# Fitting a minibinder to PRTRC system protein E

The surface covered by this binder, on PRTRC system protein E from Megamonas, brings together a helix, neighbouring strands and a loop. It mixes aromatic and other nonpolar side chains with charged ones. The target sequence used here may represent a single domain of the protein.

Target sequence: MSNVTINKIKYQESSGKLTIEYMRTNENKKPSYHTSIFNDEPAPEFFTALKNLTKPTLNILGLGALLIKRIKPYAVSFKYAEDKTMSAVISSMFYVPSADREIVVNTPLMKCPSDEVEASQAGFFNQEAVDALWAFEQEARKYLDGKRNQISLFGEDTEAETTANDVSVVDVPKPNNVVQMPTVAQ

The starting design, a 64-residue minibinder: SLTPEEEKEFLHFFRRNVFRIRGEYPEAEQNTEEYLEENLDEWLDRFDEYLARKGRTRAGAPRR

Predicted starting complex, target first:
Amino acid sequence: MSNVTINKIKYQESSGKLTIEYMRTNENKKPSYHTSIFNDEPAPEFFTALKNLTKPTLNILGLGALLIKRIKPYAVSFKYAEDKTMSAVISSMFYVPSADREIVVNTPLMKCPSDEVEASQAGFFNQEAVDALWAFEQEARKYLDGKRNQISLFGEDTEAETTANDVSVVDVPKPNNVVQMPTVAQ
Amino acid sequence: SLTPEEEKEFLHFFRRNVFRIRGEYPEAEQNTEEYLEENLDEWLDRFDEYLARKGRTRAGAPRR
């Protein structure tokens, strides 16, 4: 019965921590706002979705394809203020060889196109970017629903477990490992 | 039904519209495949209206 709206997804590779900022709405309760820091490793599909933000990020920043190895997306912030249009910023680490360090590079705030504005308009995500953002946000939702990296050779082992949560989908209704560290979001 | 290219375009249309309006389609956001299976005809109608506004018709569209 609860609905989740994700406002930010951040993965810190150095610590292995995943931060998700989200709002829960329950039909009988006021909305609740969460900034949760998780220590459990995401499933591989999460990292694939995160990596797939690389090309959209290069394209938005106007960076040449040869820089693909220097840029590493790590976070997305979604903005749904009073505007019906989804807006987002993709945050990446960019390696600077002459300084032997990484710096943070953010895209501009970009909007999801409407039906009347095709993805080619300036200031709007193109079609590939929207799909990549969708996939990444979906993996964050699955993580909130309990999906984790499993060393999975378990396709054959379902007989040894109870049926409830064996190889079932990620719709197991149990939030776990939620650390309520309220961080002032932007 | 949809051709492979129409399916790709339809899914882009669907995602764009669900993503654009925060929280209006919570089931689509949370259980996308199940939601689409249950609501496919409604979204195809919306897609056909969208295409018509662009002067286009999908190959598999019903007459009229």

All structures and binding effects described here came from computation, and none was measured. Each design carried one mutation and was compared with the parent, meaning the best design up to that point.

## Design 1: Arg22Pro

Arg22Pro, in the loop after the binder's first helix, decreased predicted affinity. It exchanged a long, positively charged side chain for a ring that restricts the backbone. Neither the parent nor the variant could be placed reliably on the target, so there were no contacts to explain the difference.

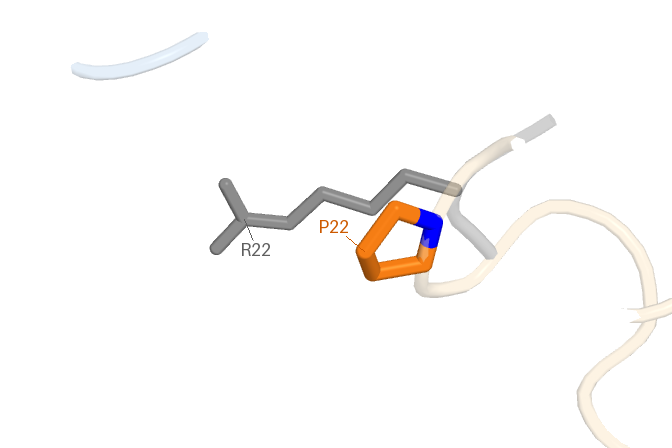
Arg22Pro with the designs superimposed, the old side chain gray and the new one orange; target residues, blue in close-ups, are too distant to appear here. Dashes in these pictures mark polar contacts in a single prediction; the text goes by what most predictions agree on, which may be fewer bonds.

## Design 2: Arg22Val

Predicted affinity also decreased with Arg22Val. Valine put a small, branched, nonpolar group in the same loop, but the binder's position on the target remained uncertain, as did the cause of the decrease.

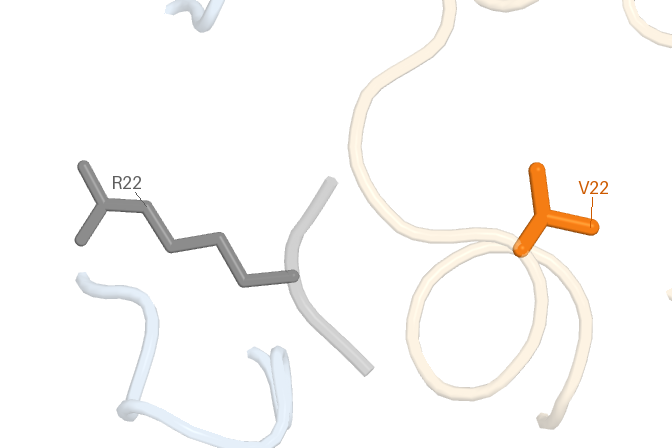
Arg22Val with the designs superimposed and no target residue near enough to draw.

## Design 3: Arg22Leu

Arg22Leu likewise decreased predicted affinity. The longer nonpolar side chain still gave no dependable model of the complex, and the starting design remained the parent.

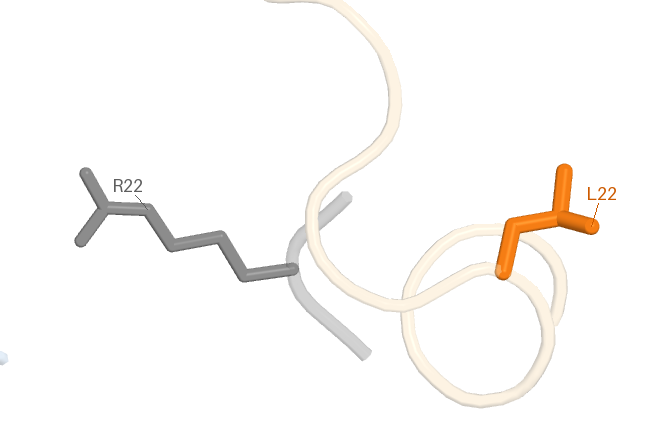
Arg22Leu in an overlay of the designs, with no target residue within drawing range.

## Design 4: Glu29Met

Glu29Met, in the binder's second helix, increased predicted affinity and was carried forward. The binder now took up a well-defined position, with Met29 resting against target Trp134 and its backbone hydrogen bonding to target Gln138. A flexible, nonpolar methionine probably suited the broad tryptophan ring better than glutamate, whose charge is costly to shield from water.

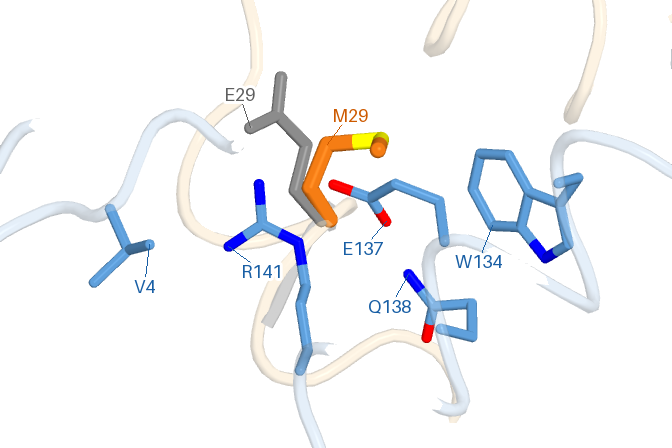
Glu29Met beside target Val4, Trp134, Glu137, Gln138 and Arg141.

## Design 5: Phe19Tyr

Phe19Tyr left predicted affinity about the same and was not kept. In the parent, this first-helix phenylalanine nestled among target Phe78, Met86, Leu133, Trp134 and Glu137. Tyrosine retained much of that packing, left Phe78, reached target Cys112 and Val130, and hydrogen bonded to Glu137 and the target backbone.

Meanwhile, binder Arg20 lost its contact with Cys112 and its backbone hydrogen bond with Met86, which now paired with Tyr19. The gains and losses may have cancelled.

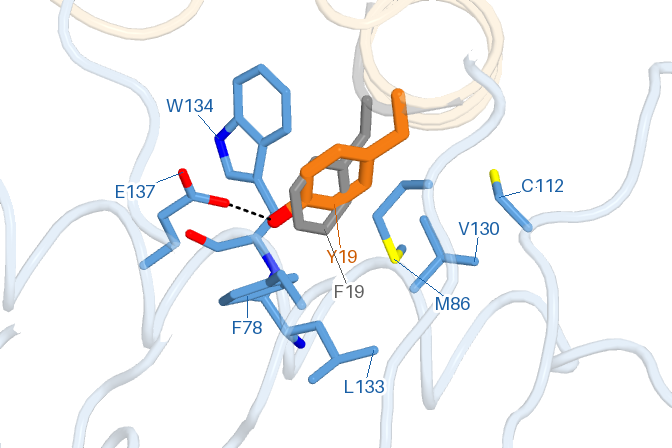
Phe19Tyr among target Phe78, Met86, Cys112, Val130, Leu133, Trp134 and Glu137.

## Design 6: Arg22Pro

Arg22Pro, now made alongside Met29, produced a large increase in predicted affinity and joined the parent. Arginine had formed a salt bridge with target Glu137 and hydrogen bonds to target Tyr80 and the backbones of Ile6 and Lys84. Proline kept only the packing against Tyr80. Nearby, binder Glu24 gained a salt bridge with target Lys84, and binder Arg20 met target Pro113, although binder Arg53 lost its salt bridge with target Glu116.

Proline may have held the loop in a shape that helped its neighbours engage. Since the same mutation was unfavorable in Design 1, that benefit apparently depended on Met29 first helping to seat the binder.

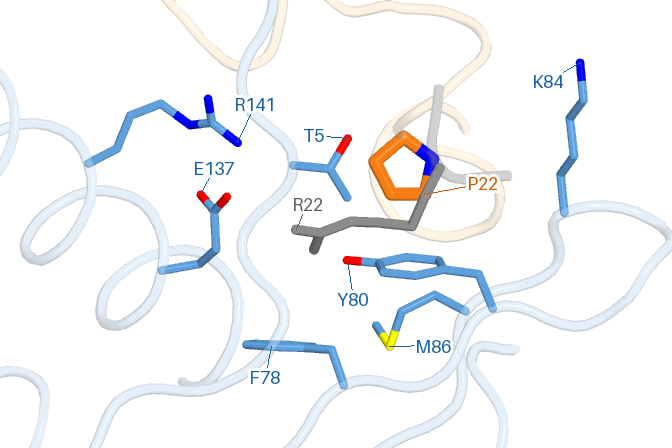
Arg22Pro near target Phe78, Tyr80, Lys84, Met86 and Glu137.

## Design 7: Thr32Pro

With Thr32Pro, predicted affinity increased, and the variant became the parent. Threonine had leaned on target Trp134 and hydrogen bonded to target Gln138, whereas proline packed against both. Binder Pro22 also reached target Met86, and binder Ile21 shifted from target Lys84 to Thr85.

Position 32 lay at the beginning of the third helix, where proline is often comfortable. Its ring plausibly steadied that turn while offering a compact packing surface.

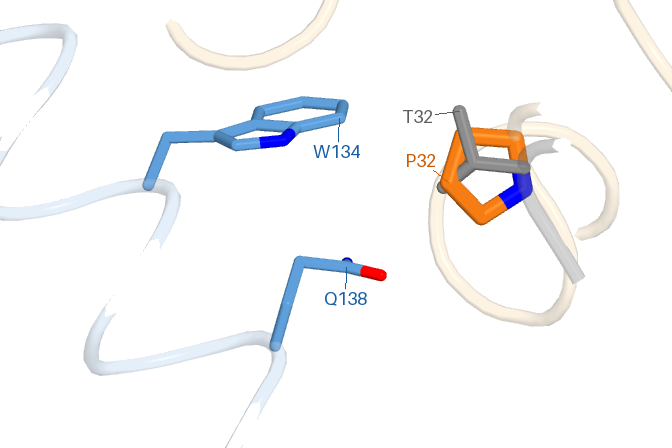
Thr32Pro next to target Trp134 and Gln138.

## Design 8: Pro32Tyr

Pro32Tyr sharply decreased predicted affinity, so proline stayed. Tyrosine still touched target Trp134 but no longer Gln138. Farther away, binder Arg16 and Asn17 lost their polar links to target Asp115, and binder Phe19 parted from target Phe78. New hydrogen bonds from binder Tyr25 to target Tyr80 and Glu137 did not compensate. The bulkier ring or freer backbone may have shifted the binder as a whole.

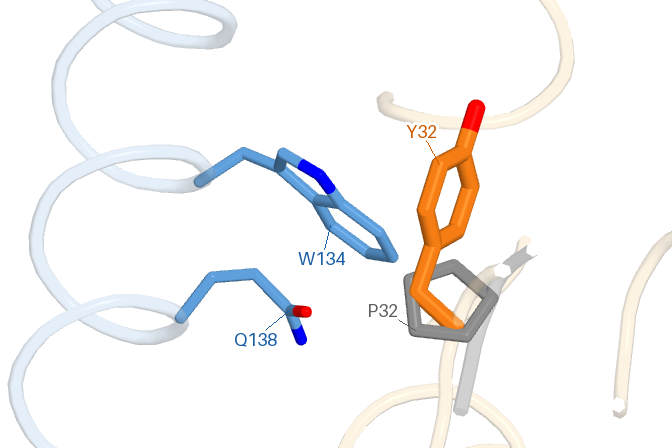
Pro32Tyr next to target Trp134 and Gln138.

## Design 9: Glu27Leu

A large decrease in predicted affinity followed Glu27Leu, which was dropped. This second-helix glutamate had no persistent contact with the target, yet the leucine variant could no longer be positioned reliably. Direct contacts did not explain the result. One possibility is that a water-facing site needed a polar side chain to support the local fold.

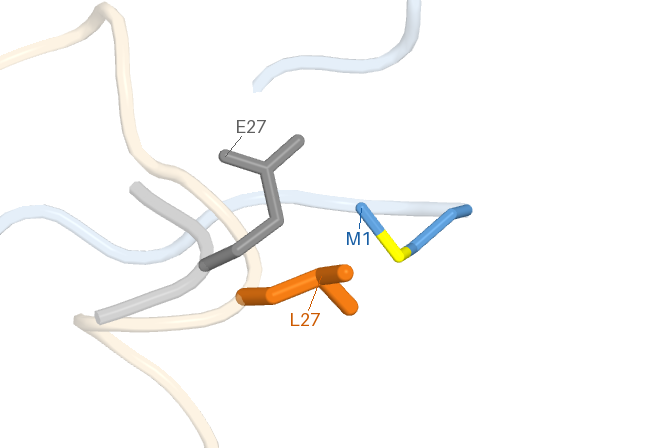
Glu27Leu with the designs superimposed, near target Met1.

## Design 10: Glu27Asn

Glu27Asn made no appreciable difference to predicted affinity, and the parent kept glutamate. Asparagine only grazed target Met1. Taken with the leucine result, this suggested that polarity mattered more than negative charge at position 27.

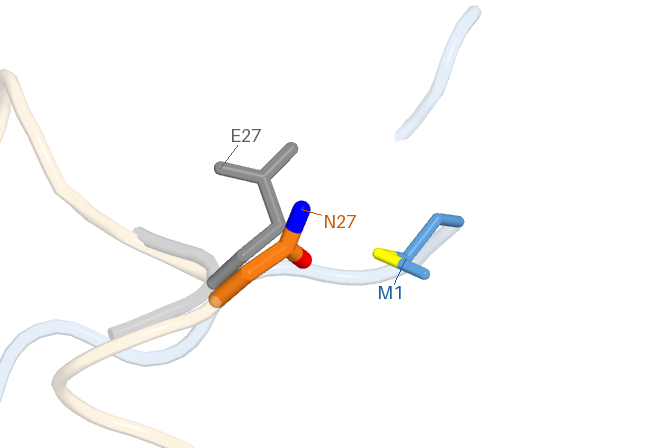
Glu27Asn near target Met1.

## Design 11: Met29Pro

Predicted affinity decreased steeply with Met29Pro, and the mutation was discarded. Methionine had lain against target Trp134 and Arg141, with a backbone hydrogen bond to Gln138. With proline, the complex had no trustworthy arrangement. Proline lacks both methionine's reach and a backbone amide hydrogen, so it may have removed packing while also distorting the second helix.

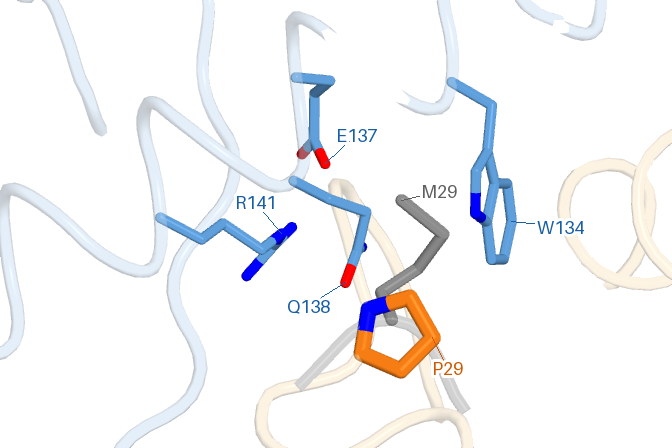
Met29Pro with the designs superimposed, beside target Trp134, Glu137, Gln138 and Arg141.

## Design 12: Arg16His

Arg16His, in the first helix, greatly decreased predicted affinity and was not retained. Arginine had touched target Pro113 and formed a salt bridge with Asp115. Histidine packed against target Cys112, Pro113 and Val130 and hydrogen bonded to the Pro113 backbone, but the salt bridge was gone. So were the links from binder Arg15 to target Asp131 and from binder Asn17 to Asp115.

Shorter and mostly neutral, histidine probably could not sustain this polar network. Fresh contacts from binder Tyr50 and Lys54 to target Glu116 did not make up for it.

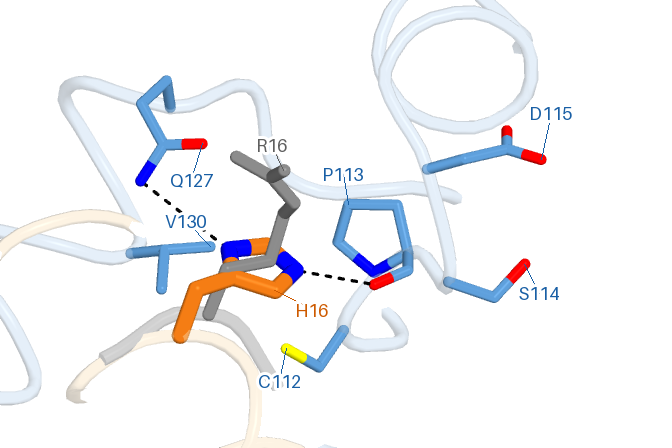
Arg16His among target Cys112, Pro113, Ser114, Asp115, Gln127 and Val130.

## Design 13: Lys54Arg

Predicted affinity held roughly steady with Lys54Arg, in the third helix, so lysine remained. The lysine had only brushed target Asp115, while arginine hydrogen bonded to that residue's backbone. Such a bond may have been worth little more than the bonds to water that it replaced.

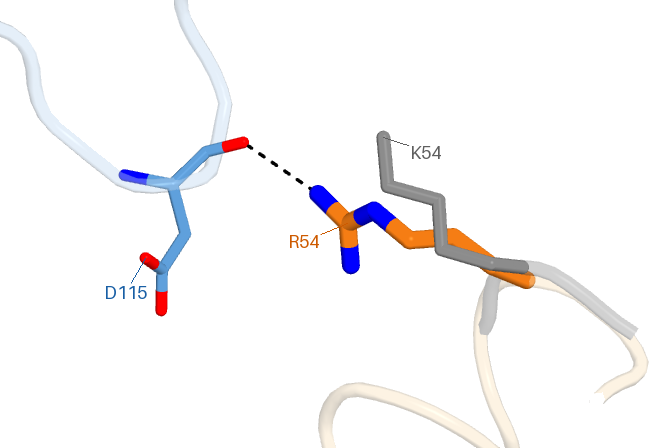
Lys54Arg beside target Asp115.

## Design 14: Phe19His

Phe19His caused a large decrease in predicted affinity and was set aside. Phenylalanine had occupied the largely nonpolar patch around target Phe78, Met86, Leu133 and Trp134, whereas histidine left the binder's placement unresolved. Given that tyrosine had been tolerated in an earlier parent, the site seemed to need a six-membered aromatic ring, with histidine too small or too polar to substitute.

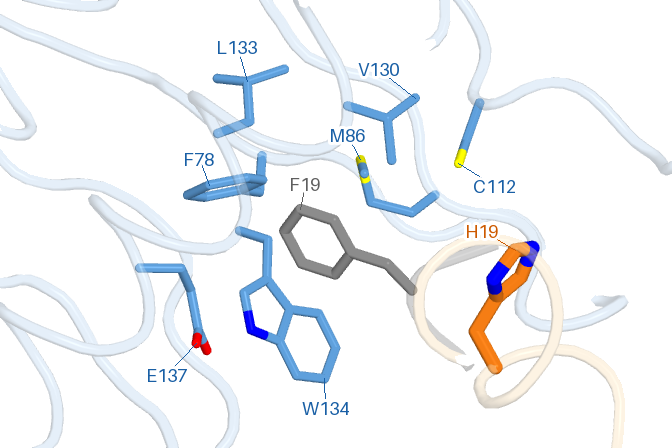
Phe19His with the designs superimposed, among target Phe78, Met86, Leu133, Trp134 and Glu137.

## Design 15: Ile21Lys

Ile21Lys left predicted affinity essentially unchanged and was not adopted. This loop position switched its packing from target Thr85 to Lys84, while binder Glu24 lost both its packing and its salt bridge with Lys84. That salt bridge was therefore apparently dispensable, or else the new contact offset its loss.

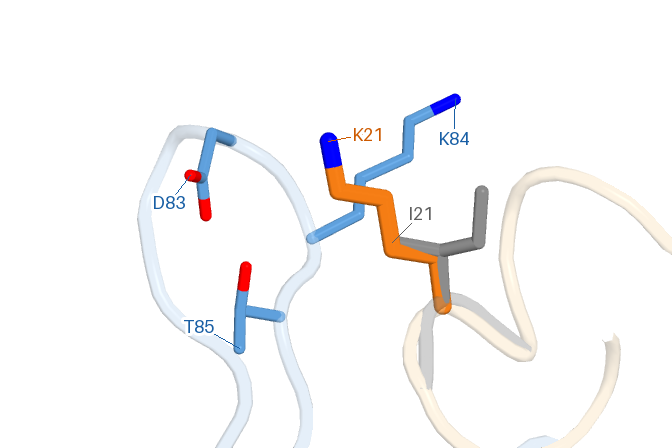
Ile21Lys near target Asp83, Lys84 and Thr85.

## Design 16: Met29Leu

With Met29Leu, predicted affinity stayed about level, and methionine was retained. Leucine reproduced the packing against target Trp134 and Arg141 and the backbone hydrogen bond to Gln138. What counted here was probably a sizeable nonpolar side chain compatible with a helix, with no special need for sulfur.

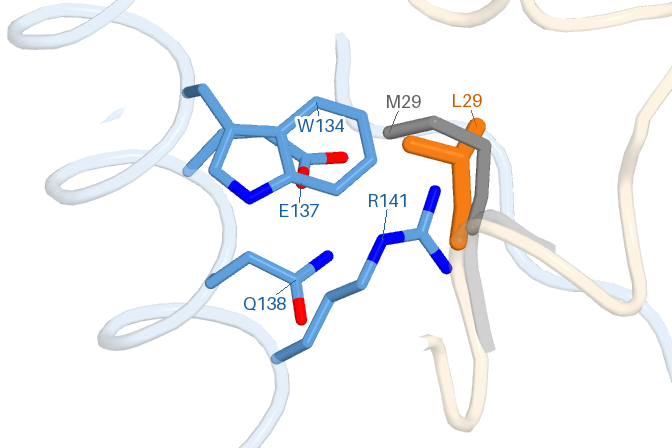
Met29Leu beside target Trp134, Glu137, Gln138 and Arg141.

## What this target wants from a binder

The best design overall was Design 7, carrying Arg22Pro + Glu29Met + Thr32Pro. Its predicted affinity was far higher than that of the start, and its interface was modelled with confidence.

Final sequence: SLTPEEEKEFLHFFRRNVFRIPGEYPEAMQNPEEYLEENLDEWLDRFDEYLARKGRTRAGAPRR

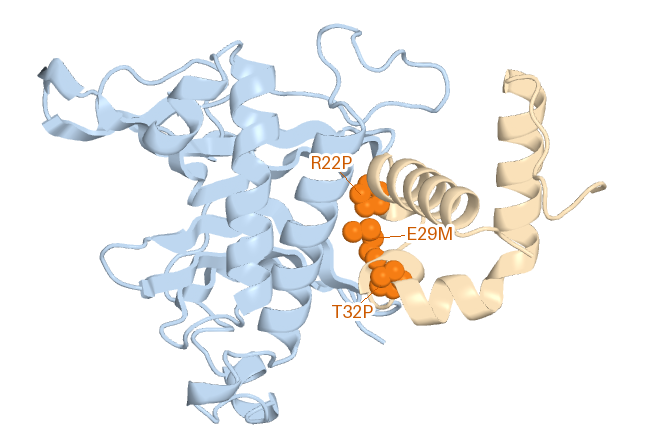
The whole final complex, with the target pale blue, the binder pale orange and the side chains that differ from the start as orange spheres.

The predictions favored nonpolar packing around target Trp134, which was contacted by binder Phe14, Arg15, Val18, Phe19, Met29 and Pro32. Position 19 reached across to target Met86 and accepted phenylalanine or tyrosine, but not histidine. Position 29 did best with methionine or leucine and worse with glutamate or proline.

Beside that patch, the models favored positive and polar partners for the target's acidic residues. Binder Arg16, Asn17 and Arg53 engaged target Asp115, while binder His12 and Arg15 engaged target Asp131. Of these binder positions only 16 was varied, and there arginine was strongly preferred to histidine.

Proline was favored at loop position 22, against target Tyr80 and Met86, though only once Met29 was present. It was also favored at position 32, where threonine did less well and tyrosine far worse. Positions 21 and 54 tolerated the substitutions tried, whereas position 27 favored a polar residue over leucine despite making almost no contact.

Overall, the predictions favored keeping an aromatic anchor at 19, a nonpolar side chain at 29, arginine at 16 and prolines at 22 and 32. They argued against giving up any of these simply to add a hydrogen bond.